# Designing a minibinder for HolC

The target is HolC, the chi subunit of DNA polymerase III, from Pseudomonadota.

Target sequence: MTQIDFYTHAADKYHTACVLCAKAVERGLRVMVYTPDAATTERMDKLLWSTPAVGFIPHCRASDSLASVTPVIVDHNTDTLAHDDILLNLHTEQPLFFSRFHRLIEIVSTEENDRTAARERFRFYRDRGYEIHSHDIGNKGR

Starting binder: QSKLKKLDKEEFKHETLLFYLIAKADGTLDEETRAALEELKEAVAAGETGIVDLETGELTPIPPKQ

A model of the two together, with the target as the first chain:
Amino acid sequence: MTQIDFYTHAADKYHTACVLCAKAVERGLRVMVYTPDAATTERMDKLLWSTPAVGFIPHCRASDSLASVTPVIVDHNTDTLAHDDILLNLHTEQPLFFSRFHRLIEIVSTEENDRTAARERFRFYRDRGYEIHSHDIGNKGR
Amino acid sequence: QSKLKKLDKEEFKHETLLFYLIAKADGTLDEETRAALEELKEAVAAGETGIVDLETGELTPIPPKQ
Repeated sequence: MTQIDFYTHAADKYHTACVLCAKAVERGLRVMVYTPDAATTERMDKLLWSTPAVGFIPHCRASDSLASVTPVIVDHNTDTLAHDDILLNLHTEQPLFFSRFHRLIEIVSTEENDRTAARERFRFYRDRGYEIHSHDIGNKGR
Repeated sequence: QSKLKKLDKEEFKHETLLFYLIAKADGTLDEETRAALEELKEAVAAGETGIVDLETGELTPIPPKQ
């Protein structure tokens, strides 16, 4: 059953996503980063090339010929899902396919609209009996 | 004579990823290779293009790092 992790009070949601991808790669785990649209996919793609400043996060789009051997996939198009370890959700709604993954990561910024949307996703998972772990990363610098 | 292929931005990103994946799979991702990868990563992040030597597989950003 998918384990759900909420990372709350993120000062920069997209920077947090990059850090979590780097940690997953270091542990030999594979990540699907699910974004709401092409603009967000492009933003994450660019950030993963520069964040963290040292180290390499191997990533590509789901349509790339290297997708099946690349640890981090960043896409808004869900027609092809290659990984089953970690789903990192950057969409405002729960990903309907999240149960195909061993782990779902949710990131909640300090912005009120983001917090409100995240509370709806939290309620959705809780009401369905999923195990949920919360990690407050505000002021800790992680 | 080397056979050099010029790469646009997307081709350069793809070749940089491939460079990492091959080195990782072969167990050749040593300190020198990681340093080369950091230079390629910086060039990709800056929006640069590159050249690949089709005989050796050597990947070089444009402009070359000094």

All structures and binding effects described here are computed, not measured.

## Variant 1: E39R

Binder E39, in helix 2, makes no steady contact with the target. What does reversing its charge with E39R do?

Prediction: The variant ranks about level with the starting design, which remains the running best. R39 finds no lasting partner either, probably leaving its charge with little to act on.

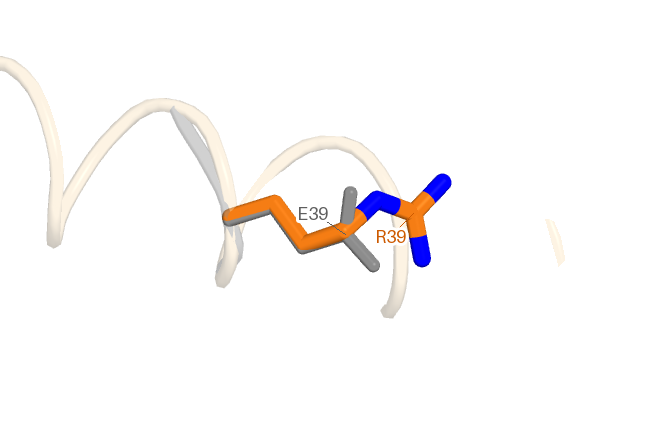
E39R has no target residue near enough to draw; close-ups show old side chains in gray, new ones in orange and target residues in blue. In every panel, a dashed line is a polar contact in that particular model; the discussion ignores those that don't recur across predictions.

## Variant 2: L18Q

In helix 1, binder L18 rests against target L66. How does the polar substitution L18Q fare?

Prediction: Predicted binding is essentially unchanged, and the mutation is not kept. Q18 only grazes L66, and binder T16 loses contact with target F56. The leucine pairing seems to contribute little.

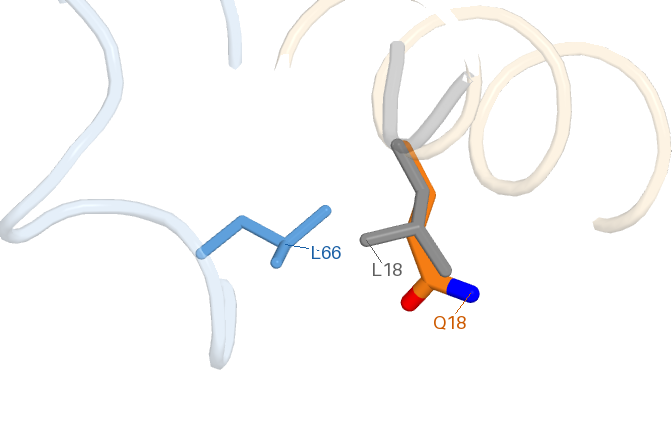
L18Q is shown with target L66.

## Variant 3: E38Q

Binder E38, in helix 2, lies against target loop residues V54 and G55 and hydrogen-bonds to the G55 backbone. What happens when E38Q removes its charge?

Prediction: Predicted binding is stronger, and this becomes the running best. Q38 gives up the packing but hydrogen-bonds to the backbones of both A53 and G55. Unlike glutamate, glutamine can donate hydrogen bonds, which may suit the loop's carbonyls.

Elsewhere, binder K41 gains a bond to the target W49 backbone and stops leaning on G55. Binder A45 reaches target S50, while binder H14 loses its bond to target D64.

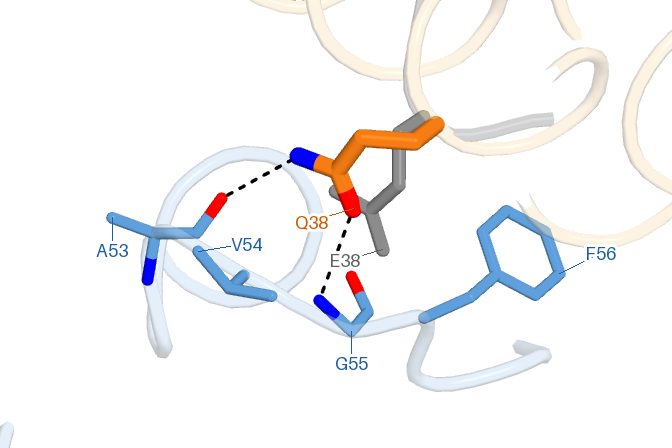
E38Q is shown with target A53, V54, G55 and F56.

## Variant 4: K9H, L18K, L37V

Binder K9 in helix 1 has no steady target contact, L18 touches target L66, and L37 in helix 2 meets target F56. What comes of combining K9H, L18K and L37V?

Prediction: The variant ranks higher, so all three mutations join E38Q in the running best. H9 has no stable partner, K18 just brushes L66, and the smaller V37 still reaches F56. Binder H14 regains its bond to target D64, and binder A45 loses target W49. The restored bond may help, but no single mutation can be credited.

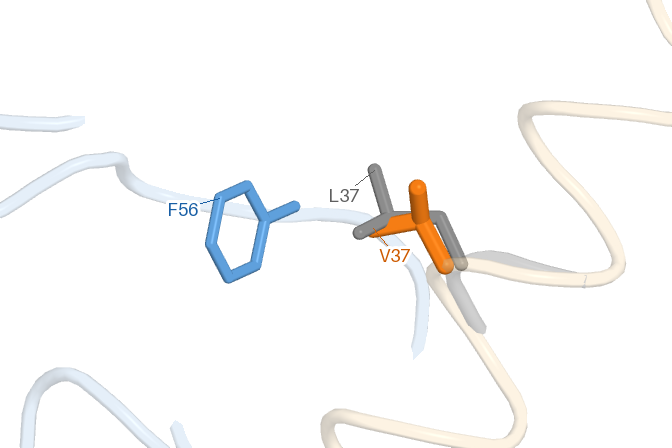
L37V is shown with target F56.

## Variant 5: L17M, L21F, V44E

In the binder's helix 1, L17 nestles among target P58, C60, L66 and T70, and L21 meets L66 and V69. Binder V44, in helix 2, rests on target W49. How do L17M, L21F and V44E fare together?

Prediction: Predicted binding is much weaker, and the running best stands. M17 trades P58 for W49 and H59, F21 leaves L66 and adds P58, T70 and P71, and E44 hydrogen-bonds to W49. Binder K41 loses its bond to the W49 backbone. Reshaping the hydrophobic contacts while placing a charge beside tryptophan may spoil the fit.

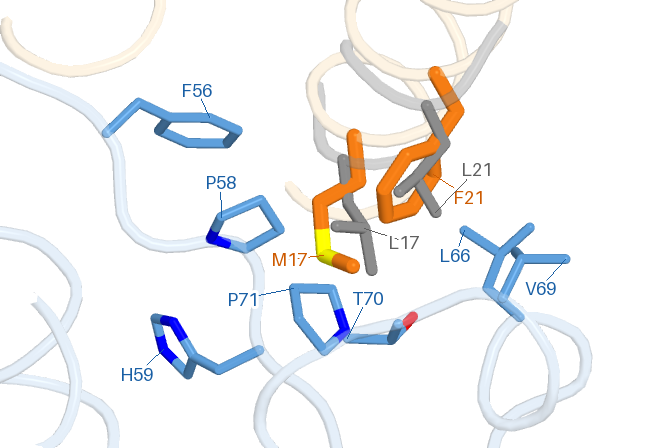
L17M and L21F are shown with target F56, P58, H59, L66, V69, T70 and P71.

## Variant 6: L21F

Binder L21 sits against target L66 and V69. What does L21F do alone?

Prediction: The mutation is predicted to be harmful and is dropped. F21 touches P58, V69, T70 and P71 but leaves L66, while binder A45 regains target W49. The ring reaches more of the target, yet leucine's shape apparently suits this spot better.

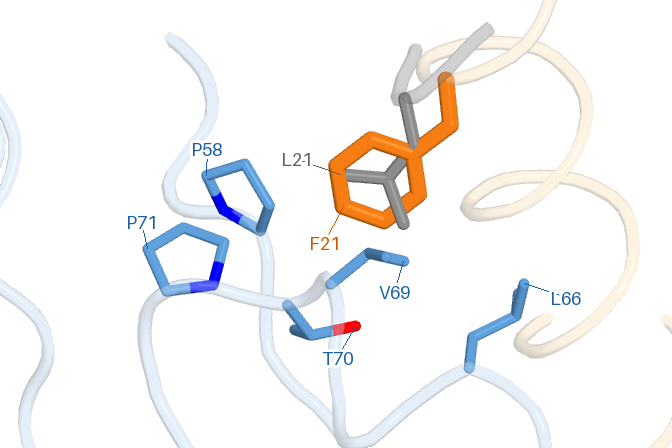
L21F is shown with target P58, L66, V69, T70 and P71.

## Variant 7: H14W, Y20V, K41M

Binder H14 bonds to target D64 and touches L66, while binder Y20 lies against target F56 and P58. Binder K41 contacts target W49 and F56 and hydrogen-bonds to the backbones of W49, P52, A53 and G55. What follows from H14W, Y20V and K41M?

Prediction: The result is a large predicted loss, and the variant is set aside. The binder cannot be placed reliably, so its new contacts are unknown. Methionine lacks the amino group behind lysine's backbone bonds, a plausible cause, though the other mutations may contribute.

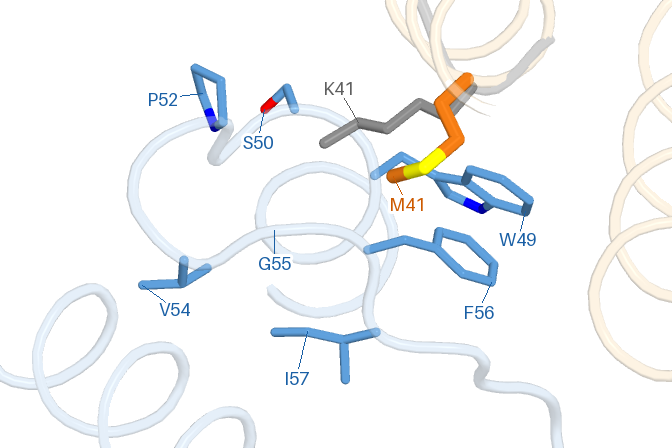
K41M is shown with target W49, S50, P52, V54, G55, F56 and I57.

## Variant 8: K13F, H14W, V44W

Binder K13, in helix 1, forms a salt bridge with target D45 and, like binder V44, touches target W49. Binder H14 meets target D64 and L66. How do the aromatic substitutions K13F, H14W and V44W perform?

Prediction: The variant ranks far lower and is not kept. Its position on the target is uncertain. Phenylalanine cannot form the salt bridge, and the added rings may crowd the interface, but these effects cannot be separated.

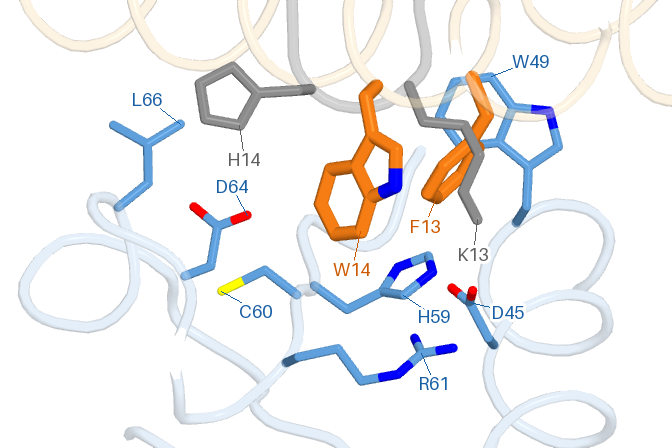
K13F and H14W are shown with target D45, W49, H59, C60, R61, D64 and L66.

## Variant 9: K13F, K41H, A45R

Binder K13 pairs with target D45, binder K41 bonds to the target backbone at W49 and the following loop, and binder A45, in helix 2, touches target S50. What is the effect of K13F, K41H and A45R?

Prediction: Predicted binding is sharply reduced, leaving the running best in place. No trustworthy arrangement of the complex emerges. The salt bridge is no longer possible, histidine probably lacks lysine's reach, and arginine may be too bulky; any of these could matter.

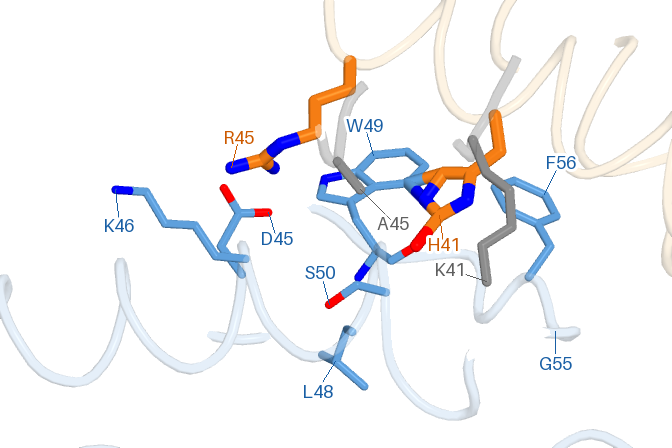
K41H and A45R are shown with target D45, K46, L48, W49, S50, G55 and F56.

## Variant 10: H14F, V37R, A45G

Binder H14 contacts target D64 and L66, binder V37 meets target F56, and binder A45 touches target S50. Where do H14F, V37R and A45G lead?

Prediction: This combination ranks far below the running best and is discarded. F14 keeps L66 but cannot hydrogen-bond to D64, R37 makes no steady contact, and G45 only skims W49. Binder K41 also loses its bond to the target W49 backbone. These losses may add up, and glycine may loosen helix 2.

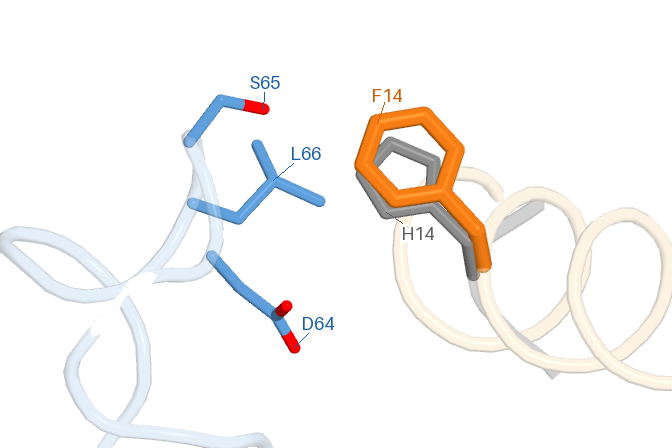
H14F is shown with target D64, S65 and L66.

## Variant 11: V44M

Binder V44 sits against the side chain of target W49. How does the longer, still hydrophobic V44M compare?

Prediction: Predicted binding is far weaker, so valine stays. M44 still touches W49, but binder K41 loses its bond to that residue's backbone, and binder A45 loses target S50. The extra length may nudge helix 2 out of position, suggesting that size matters here as well as hydrophobicity.

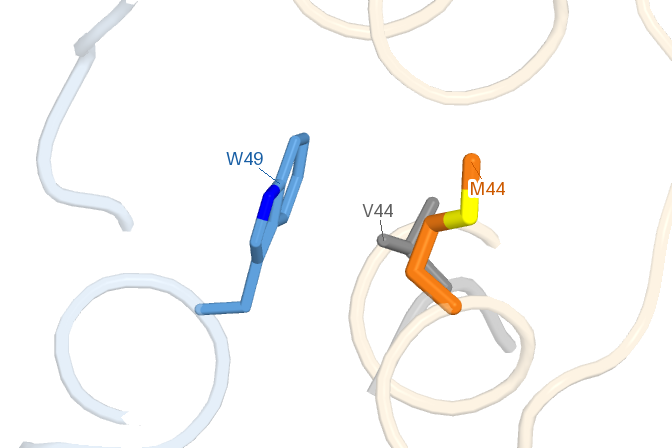
V44M is shown with target W49.

## Variant 12: A45V

Binder A45 touches S50 in a target helix. What does the added bulk of A45V do?

Prediction: The mutation is predicted to be harmless, with no clear gain, and is not adopted. V45 contacts both S50 and W49. There seems to be room for a slightly larger side chain, though filling it earns little.

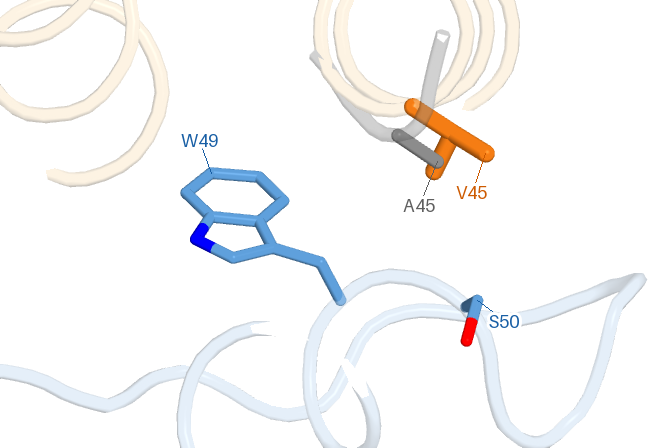
A45V is shown with target W49 and S50.

## Variant 13: E39R

Binder E39 still lacks a steady target contact. How does E39R behave now that nearby positions 37 and 38 have changed?

Prediction: Predicted binding is again about the same, and E39 stays. R39 forms no lasting contact, consistent with a position outside the interface.

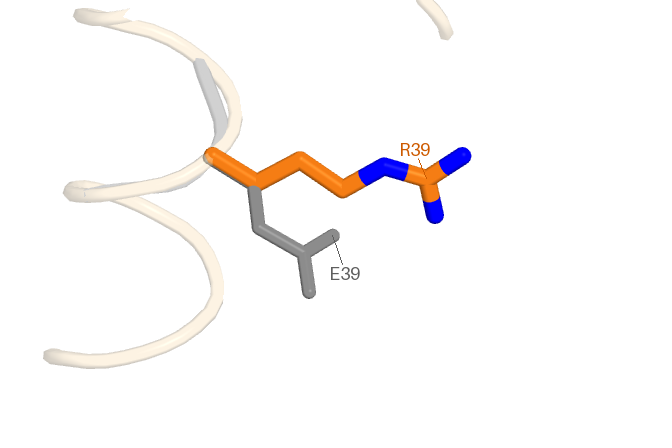
E39R is shown with no target residue close enough to draw.

## Variant 14: T16V

Binder T16, in helix 1, lies against target W49 and F56. What happens when T16V swaps its hydroxyl for a methyl group?

Prediction: The variant ranks roughly level with the running best, which keeps T16. V16 touches the same aromatic residues. Threonine and valine have similar branched shapes, so shape probably matters more here than polarity.

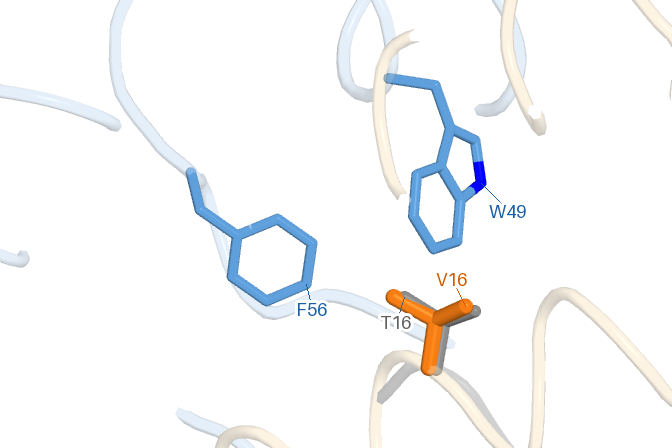
T16V is shown with target W49 and F56.

## Variant 15: K18Y, Y20F, E42M

Binder K18 grazes target L66, binder Y20 rests on target F56 and P58, and binder E42, in helix 2, scarcely reaches target A53. How do K18Y, Y20F and E42M fare?

Prediction: There is a predicted loss, and none is carried forward. Y18 settles against L66, while F20 and M42 keep their predecessors' contacts. However, binder L21 loses target V69, and binder K41 loses its bond to the target W49 backbone. Those shifts may outweigh the added packing, though which mutation causes them is unclear.

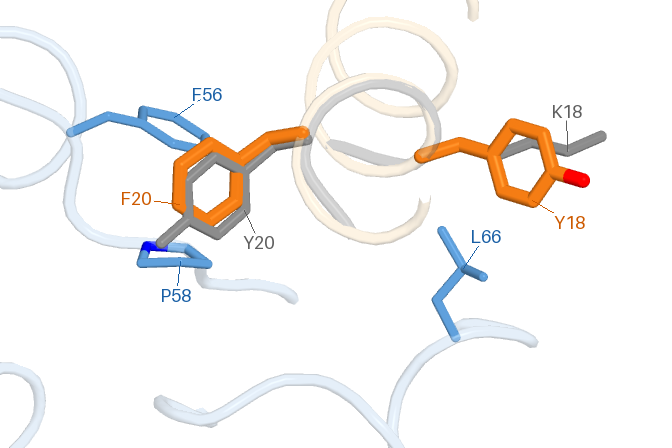
Y20F and K18Y are shown with target F56, P58 and L66.

## Variant 16: K13F, L21T, A45V

Binder K13 engages target D45 and W49, binder L21 meets target L66 and V69, and binder A45 touches target S50. What do K13F, L21T and A45V do together?

Prediction: The variant ranks much lower and is dropped. How it would sit on the target is unresolved. Since A45V alone is tolerated, the likelier causes are the removed salt bridge, the shorter and more polar T21, or both.

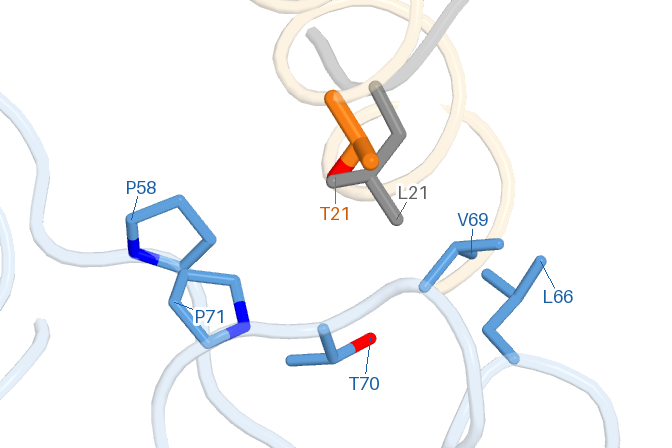
L21T is shown with target P58, L66, V69, T70 and P71.

## Variant 17: L17M

Binder L17 fits among target P58, C60, L66 and T70. What does L17M do by itself?

Prediction: Predicted binding is reduced, so leucine stays. M17 keeps P58 and L66 but exchanges C60 and T70 for W49, F56 and H59. Binder K41 again loses its bond to the target W49 backbone. Branched leucine may fill this site more snugly than flexible methionine.

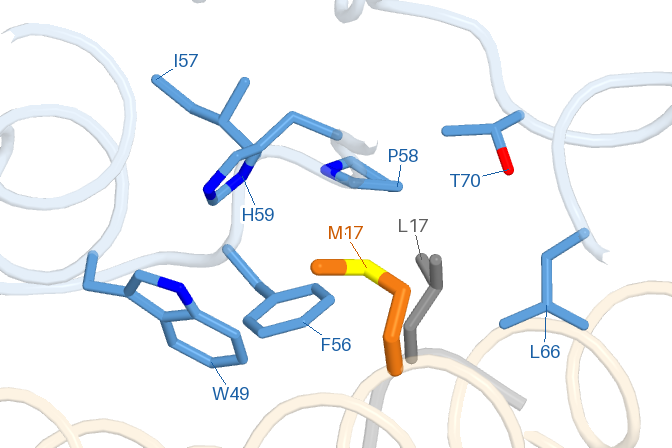
L17M is shown with target W49, F56, I57, P58, H59, L66 and T70.

## Variant 18: Y20K, Q38T, V44L

Binder Y20 covers target F56 and P58, binder Q38 bonds to the target backbone at A53 and G55, and binder V44 touches target W49. What results from Y20K, Q38T and V44L?

Prediction: Predicted binding is much weaker, and the running best holds. The modelled placement is too uncertain to assign contacts. Lysine brings charge to a hydrophobic patch, threonine may fall short of the loop, and leucine may crowd W49, but none is tested alone.

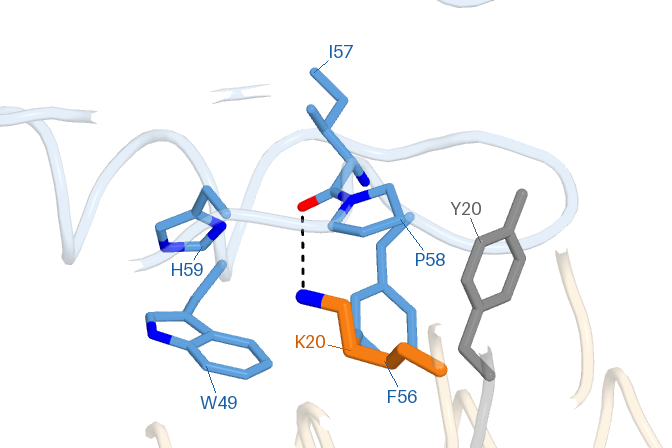
Y20K is shown with target W49, F56, I57, P58 and H59.

## The final design

The best design overall is variant 4, carrying K9H, L18K, L37V and E38Q. It ranks far above the start, and its interface is predicted with confidence.

Final binder: QSKLKKLDHEEFKHETLKFYLIAKADGTLDEETRAAVQELKEAVAAGETGIVDLETGELTPIPPKQ

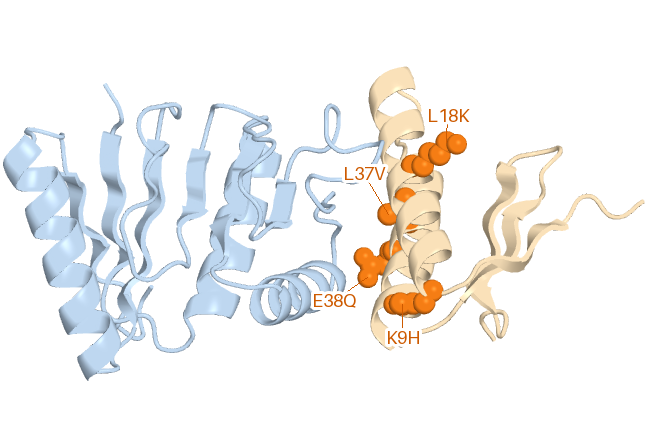
The final complex is shown with the target in pale blue, the binder in pale orange and side chains that differ from the start as orange spheres.

## What HolC wants from a binder

The predictions favor a close hydrophobic fit to target W49, F56, P58, L66 and V69. On the binder, that means leucine at 17 and 21, compact valine at 44, and threonine or valine at 16. Y20 and V37 also cover this surface, although neither is tested alone.

They also favor hydrogen-bond donors facing the backbone from target W49 to G55, supplied by binder Q38 and K41. Every variant modelled as losing K41's bond to W49 ranks lower. Binder K13 and H14 complement target D45 and D64; the evidence for keeping them and K41 comes from combined mutations.

Binder position 39 accepts either charge, 18 tolerates polar residues, and 45 takes alanine or valine. The predictions argue against methionine at 17 or 44, phenylalanine at 21, and combinations that replace K13, H14 or K41. Touching more of the target does not by itself improve predicted binding.